# A two-helix minibinder on a putative amidophosphoribosyltransferase

The binder covered a long stretch of a putative amidophosphoribosyltransferase from Rhodobacterales. An alanine-rich helix formed the middle of this surface, with an arginine-rich patch on one side and loops offering exposed backbone on the other.

Target sequence: MLAQRLQTALRVIYPPRCLTCDGLVESDFGLCGACWRETSFVAGLVCDLCGVPLPGSSDQIEHCDDCLTIARPWVQGRAALIYKDTGRRMVLSLKHGDRHDIVNPAALWMARAVRPILRPGSVVVPIPLHPFRLLRRRYNQSALLAQALARQLGCDCCPDALQRVRHTPSLDGKSREERFATLDSALRPHPRRMDVLRDRPVVLVDDVMTTGATFAAAAAACIAAGATEVCITMLARVAKDI

Starting binder: GREEEIRRLLDELLEEFFEIFEDLQRRSREAKESRASRREKRRRARQIQPEYYAEGREAGEEYFPRIYQ

Backbone model:
């Protein structure tokens, strides 16, 4: 009614723009045809653990070469995009450009990617931002994505379920550092949020996955809080060679 | 207080999880260095998650009652 009339008038004055190139588009939260064609959406056969696209087709669960050799403490993972071209620009704009308008379209794409592996009763949990970067950036883009994704999936979201911890180097820190990124991978469940994770499946959310070290630390933290299973999802997956 | 005790218990449990994870990672690397087929490597990779959760549950048996009193 009045709100709808106001929105219609605002679209005439401020027409919808492409998320990446700022060209005109037909609807809010979209990509123009050119940018859409340049976007590497994940489709087809994927690695069941990290979501990276795989060549060919298969009726069986497949893993990429990295996930065949790197132990992953989560059970399945899915990505919306490959981190290149448009996907990289969207991640960088979300991190540095204060482009919160990207959140809802990104969450829609992530929901389509993750829904086939979603367990009933899942809680959606973002990877916490390092405290230094939160002071500088003033927001956690993964928490924004997690909240929007949870709305798309009809799931609970707990944005503060995990916290970063100050780590003390262990006597055998080399092996842990080799498997988990050293300083930024130490995570713990928030002691006052333990019941939110207990006996529930968890979907961990981040904007980008590179090595998976942060997801591994987060999955371990969720399991320590009593989560039954951990799945992961990200807006963009960094893939070697492509 | 209670929150600090829970934090201490969680840190201890997470150290045990790191040891379990490192052992599984070592076994996964040893399997890769063998002449195993890609199908066999896929089979072993699928075992990692169930083994991790089973060993994690066993490690947690001492901690969960104390954490969730």
């Amino acid at each position: 009614m009045l709100a709808q009339r106001l929105q219609t008038a605002l679209r005439v004055i401020y027409p919808p723009r492409c998320l990446t190139c700022d060209g005109l588009v037909e609807s809010d939260f979209g990509l123009c045809g050119a940018c859409w064609r340049e976007t590497s959406f994940v489709a087809g056969l994927v690695c069941d653990l990290c979501g990276v696209p795989l060549p060919g087709s298969s009726d069986q669960i497949e893993h990429c070469d990295d996930c065949l050799t790197i132990a992953r403490p989560w059970v399945q993972g899915r990505a919306a995009l490959i981190y290149k071209d448009t996907g990289r620009r969207m991640v960088l704009s979300l991190k540095h450009g204060d482009r919160h308008d990207i959140v809802n379209p990104a969450a829609l794409w992530m929901a389509r990617a993750v829904r086939p592996i979603l367990r009933p009763g899942s809680v959606v949990v973002p990877i916490p931002l390092h405290p230094f970067r939160l002071l500088r950036r003033r927001y956690n883009q993964s928490a924004l994505l997690a909240q929007a994704l949870a709305r798309q999936l009809g799931c609970d979201c707990c944005p503060d379920a995990l916290q970063r911890v100050r780590h003390t180097p262990s006597l055998d820190g080399k092996s842990r550092e080799e498997r988990f990124a050293t300083l930024d991978s130490a995570l713990r469940p928030h002691p006052r949020r333990m019941d939110v994770l207990r006996d529930r499946p968890v979907v961990l959310v981040d904007d980008v996955m590179t090595t998976g070290a942060t997801f591994a630390a987060a999955a371990a933290a969720c399991i320590a809080a009593g989560a039954t299973e951990v799945c992961i999802t990200m807006l963009a997956r960094v893939a070697k060679d492509i | 207080g209670r929150e600090e005790e829970i934090r201490r218990l969680l840190d201890e449990l997470l150290e045990e999880f790191f040891e379990i994870f490192e052992d599984l990672q070592r076994r996964s690397r040893e399997a890769k260095e063998s002449r195993a087929s890609r199908r066999e490597k896929r089979r072993r990779a699928r075992q990692i998650q169930p083994e991790y959760y089973a060993e994690g549950r066993e490690a947690g048996e001492e901690y969960f009652p104390r954490i969730y009193q």

All structures were computer models, and every effect on binding was predicted from them, not measured. Each mutant was made from the best design so far, called the parent, and compared with it.

## Central contacts and the charged edge

F18A removed the ring of Phe18, in binder helix 1, which lay against target Phe180. The variant showed greatly reduced predicted binding and was dropped. It could not be placed reliably on the target. The aromatic contact may have been a support that this particular parent could not spare.

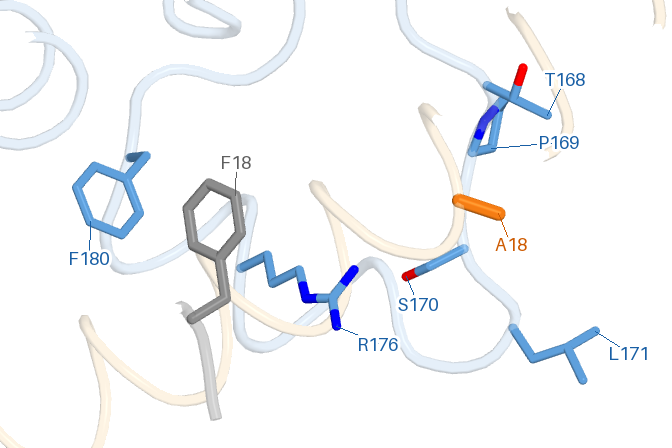
F18A laid onto the parent's pose near target Leu171, Arg176 and Phe180, with the old side chain gray, the new one orange and target residues blue. Each close-up shows one of several predicted models, with close polar atoms joined by dashes; the discussion ignores those that don't recur across predictions.

Q49R changed Gln49 in binder helix 2, which hydrogen-bonded to the backbone of target Arg72 and Trp74 and touched Val75. Predicted outcome: a binder far looser than the parent, not kept. No dependable pose emerged. A neutral amide can both donate and accept hydrogen bonds, and probably suited this loop better than a longer, charged group that only donates.

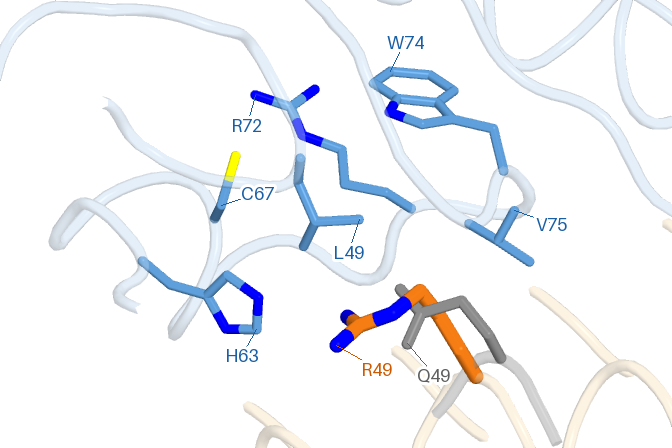
Q49R with target Leu49, His63, Cys67, Arg72, Trp74 and Val75.

E3G removed the side chain of Glu3, at the start of binder helix 1, which rested on target Pro191 and formed a salt bridge with Arg192. Computed binding trailed that of the parent by a wide margin, so Glu3 stayed. Gly3 held no lasting contact, and although binder Ile67 reached target Met194, several distant contacts lapsed. Losing the charge pair, perhaps along with fraying of the helix at glycine, could explain the drop.

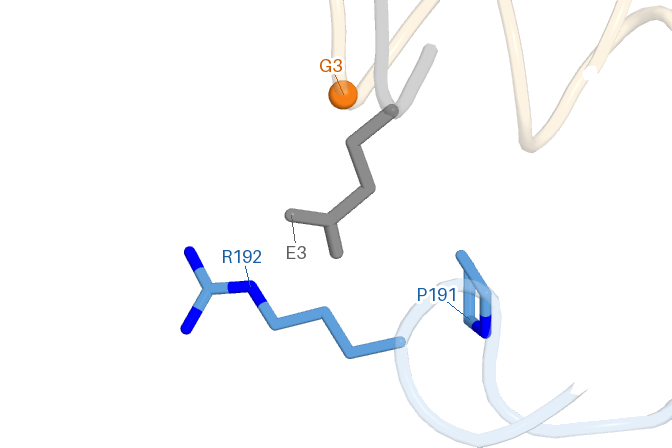
E3G beside target Pro191 and Arg192.

## Helix 1 against the target's alanines

L13E/F18W/E22L altered three residues of binder helix 1. Leu13 had touched target Ala224, Phe18 had met Phe180, and Glu22 had grazed Arg179. The variant showed much weaker modelled binding and was discarded. It had no well-defined placement. A carboxylate facing a nonpolar patch was one plausible cause, but the three effects could not be separated.

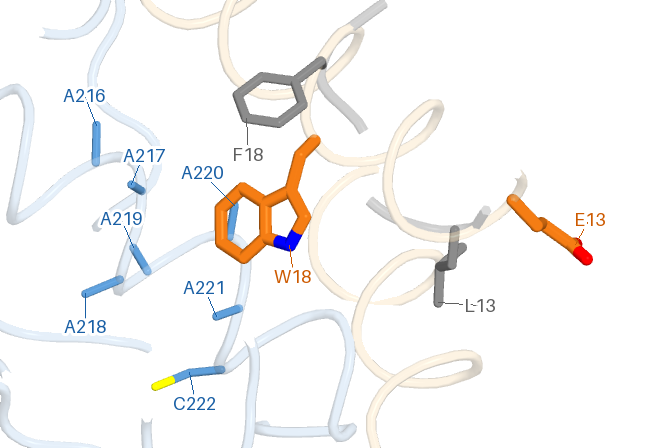
L13E and F18W laid onto the parent's pose, with target Ala216 through Cys222.

L14N replaced binder Leu14, which lay against target Arg188, Ala220 and Ala224. The prediction was a much looser binder, and the parent stood. The models settled on no trustworthy pose. Alanine methyl groups offer an amide no hydrogen bonds, so asparagine would probably shed water here for little return.

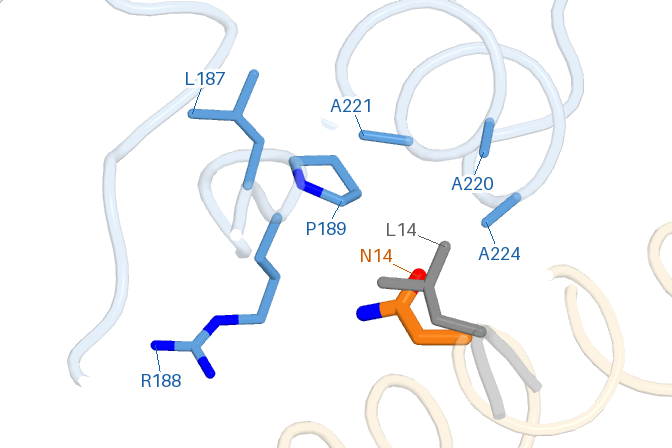
L14N laid onto the parent's pose near target Arg188, Ala220 and Ala224.

## Around target Ala71 and Pro73

S28L changed Ser28, late in binder helix 1, which hydrogen-bonded to the backbone of target Thr69. Predicted binding far surpassed that of the parent, and this mutant became the new parent. Leu28 spread across target Thr69, Ile70 and Ala71, while binder Arg46 stopped packing against target Ile61. Covering this largely nonpolar surface was probably worth more than a serine hydrogen bond that water could replace.

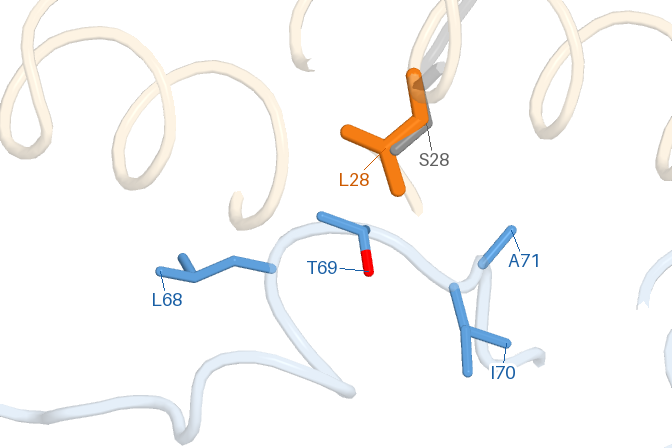
S28L with target Leu68, Thr69, Ile70 and Ala71.

G56L added a side chain at Gly56 in binder helix 2, which had no consistent contact with the target. The variant showed essentially unchanged computed binding and was not carried forward. Leu56 reached target Pro73 and Ile223, and binder Arg42 gained a salt bridge to target Asp65. However, binder Ile6 and Leu28 lost target Pro191 and Thr69, respectively, so gains and losses may have cancelled.

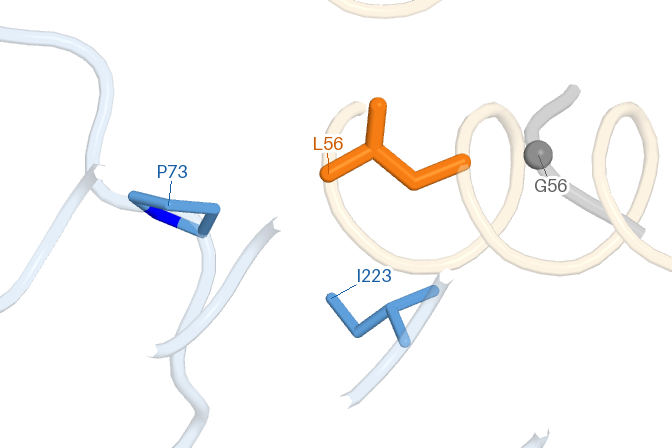
G56L with target Pro73 and Ile223.

L28F/R46Q/Q49M involved both binder helices. Leu28 had covered target Thr69 through Ala71, Arg46 had brushed target His63, and Gln49 had bonded to the target backbone at Arg72 while touching Val75. Modelled outcome: far looser than the parent, which was retained. Phe28 kept target Ile70 and Ala71 but not Thr69, and Met49 lay on Arg72 and Pro73 with no hydrogen bond. Loss of the amide would fit the Q49R result, although no mutation was isolated here.

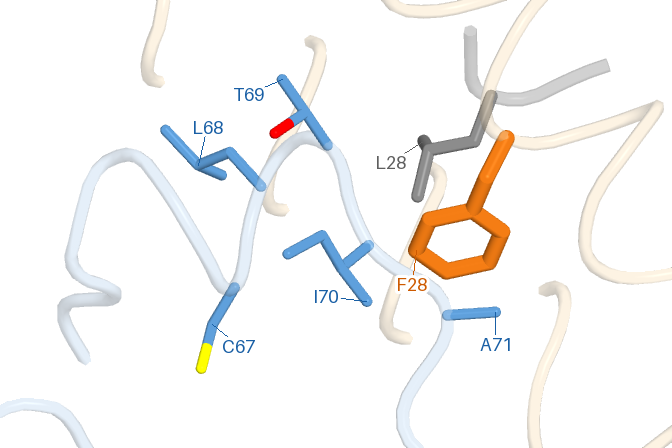
L28F with target Cys67 through Ala71.

## The middle of the interface and its rim

L13E, now alone, put a charge at binder Leu13, which had rested on target Ala224. Predicted binding fell far behind that of the parent, and leucine was kept. No reliable pose was found, probably because burying an unpaired carboxylate against alanine is costly. This mutation might have been enough to sink L13E/F18W/E22L, though that did not clear the other two.

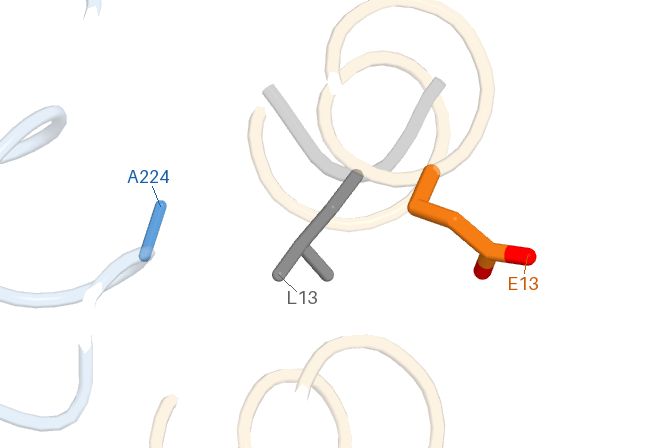
L13E laid onto the parent's pose beside target Ala224.

E22D shortened Glu22 in binder helix 1, which in this parent only skimmed target Glu178. The variant showed about the same predicted binding, and the parent stayed. Asp22 skimmed the same residue. A peripheral side chain that kept its charge presumably changed too little to matter.

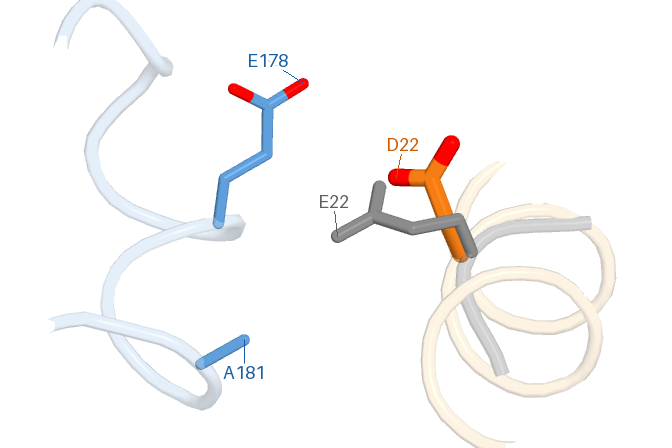
E22D near target Glu178 and Ala181.

L14M/F18A/F64N replaced three nonpolar binder residues. Leu14 had touched target Ala220 and Ala224, Phe18 in this parent lay on Thr182, and Phe64, in helix 2, had covered Ala224 and Gly226. The computed result was a looser binder than the parent, and it was set aside. Met14 met target Arg188, Ala220 and Ala221, Ala18 hardly reached Arg179, and Asn64 kept only glancing contact with the ring's former partners. Thinner cover over target Ala224 may have contributed.

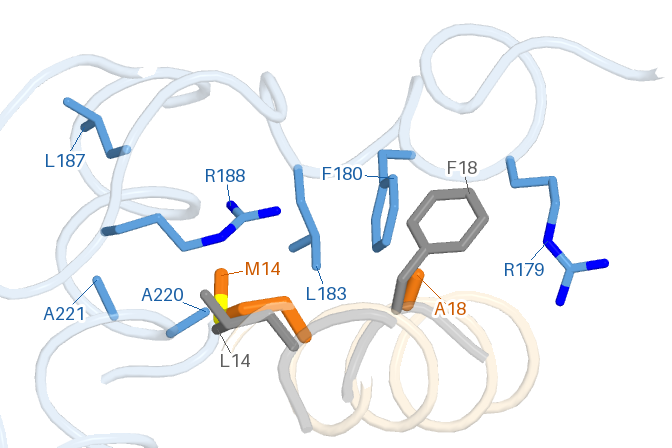
L14M and F18A with target Arg179, Phe180, Arg188, Ala220 and Ala221.

## The face shared by both helices

F21V/A45R/I48F changed binder Phe21, which lay on target Ala71 and Pro73, and two residues of helix 2, Ala45 on target Leu68 and Ile48 on target Ala71. Modelled binding lagged far behind that of the parent, and none of the mutations was kept. The binder took a different pose, in which none of the new residues held the target steadily. Extra bulk at positions 45 and 48, or the missing ring at 21, may have spoiled the original fit.

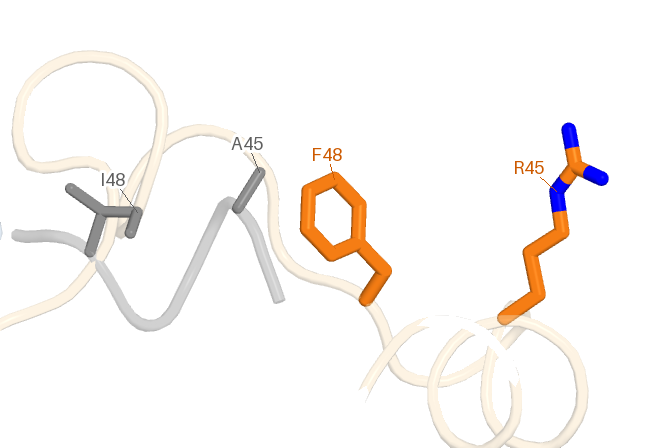
I48F and A45R, with the parent laid onto the mutant's pose and no target residues drawn.

Q49Y/Y52I/I67Y lay entirely in binder helix 2. Gln49 had bonded to the backbone of target Arg72 and touched Val75, Tyr52 had covered Pro73 and Ile223, and Ile67 had grazed Met194. The variant showed sharply reduced predicted binding and was dropped. Yet Tyr49 packed widely and bonded to the target backbone from Thr228 to Val230, while Tyr67 bonded to that of Met194 and Ala225. Ile52 nearly lost its partners, and binder Leu10 and Phe64 both left target Ala224. The new tyrosines may have won their contacts at the expense of the central packing.

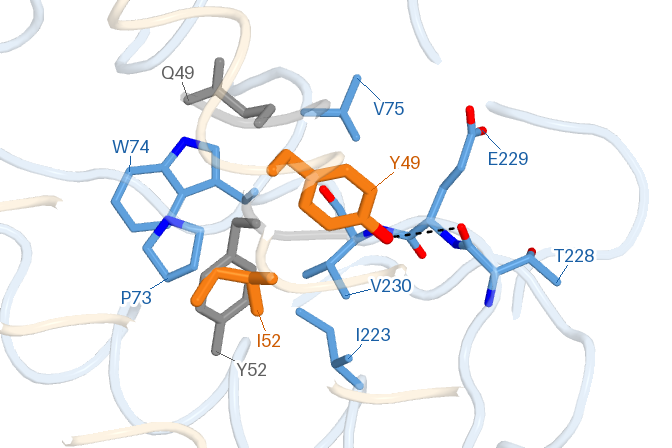
Q49Y and Y52I with target Pro73, Trp74, Val75, Ile223 and Thr228 through Val230.

F18A/L24A/G56L trimmed two side chains in binder helix 1 and added one in helix 2. Phe18 had touched target Thr182, while Leu24 and Gly56 had no stable partners on the target. Predicted outcome: a tighter binder, adopted as the new parent. Ala18 sat against target Phe180, Ala24 brushed Ala71, and Leu56 covered Pro73 and Ile223. Binder Arg42 also paired with target Asp65.

Alone, F18A had been very harmful in the starting design, and G56L had been neutral after S28L. Packing by Leu28 and Leu56 may have made the ring dispensable, but the contacts did not reveal which mutation produced the gain.

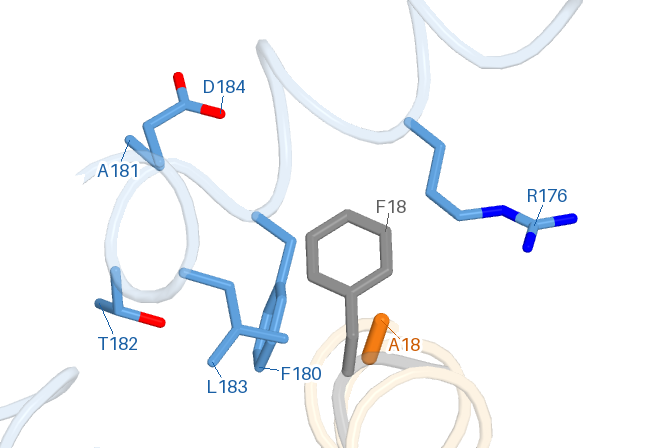
F18A with target Arg176 and Phe180 through Asp184.

F17I/Q25Y/Y52M changed binder Phe17, which covered target Ala220, Ile223 and Ala224, and binder Gln25, which bonded to the backbone of target Thr69 and Ala71 and touched Ile70. In helix 2, Tyr52 had lain along target Ala71 through Pro73. Computed binding was far below that of the parent, which was kept. Ile17 no longer reached target Ile223, and Tyr25 gave up the backbone bonds to lie on Glu177, Phe180 and Ala181. Met52 kept the same neighbours. The contacts pointed toward positions 17 and 25 without isolating either.

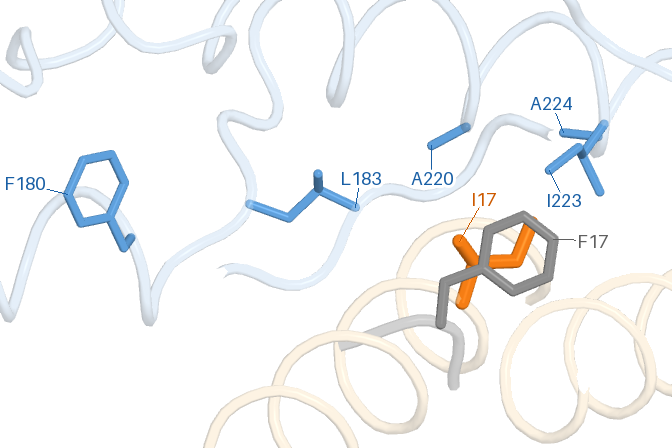
F17I with target Phe180, Leu183, Ala220, Ile223 and Ala224.

## The whole interface

The best design was F18A/L24A/S28L/G56L. Its interface was modelled with confidence, and it was predicted to bind far better than the starting design.

Final binder: GREEEIRRLLDELLEEFAEIFEDAQRRLREAKESRASRREKRRRARQIQPEYYAELREAGEEYFPRIYQ

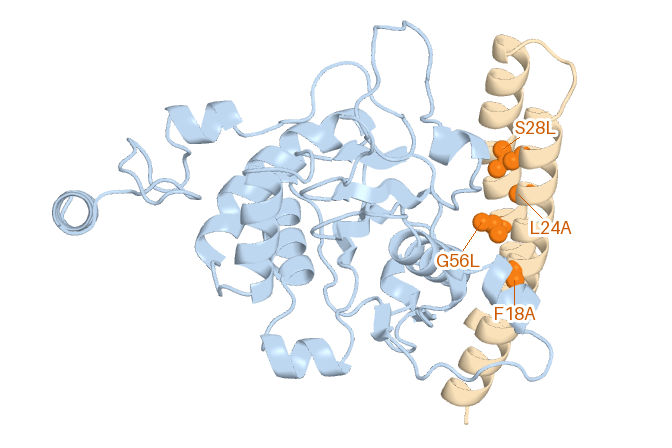
The final complex, with the target pale blue, the binder pale orange and the side chains of F18A/L24A/S28L/G56L as orange spheres.

The predictions favored a nonpolar binder face over target Ala220, Ile223 and Ala224, supplied by Leu10, Leu13, Leu14, Phe17 and Phe64. Single mutations supported this most directly at positions 13 and 14. Leucine at binder position 28, covering target Thr69 through Ala71, gave the clearest gain. Binder Leu56, Ala18 and Ala24 were favored only as a set, and position 22 accepted either acidic residue.

Around that core, the predictions favored Glu3 opposite target Arg192, and Gln49 against the target backbone near Arg72. Binder Gln25 made similar backbone bonds but was changed only alongside other residues. The final model also had binder Asp11 and Glu15 pairing with target Arg188 and Arg176, and binder Tyr53 and Tyr68 bonding to target backbone, though none of these four was varied.

The predictions disfavored charged or polar side chains against the target's alanines, glycine at binder position 3, and every mutant that replaced Gln49. They also went against combinations that put bulkier residues on the contact face of helix 2 while shrinking Phe21 or Tyr52, even when new contacts formed.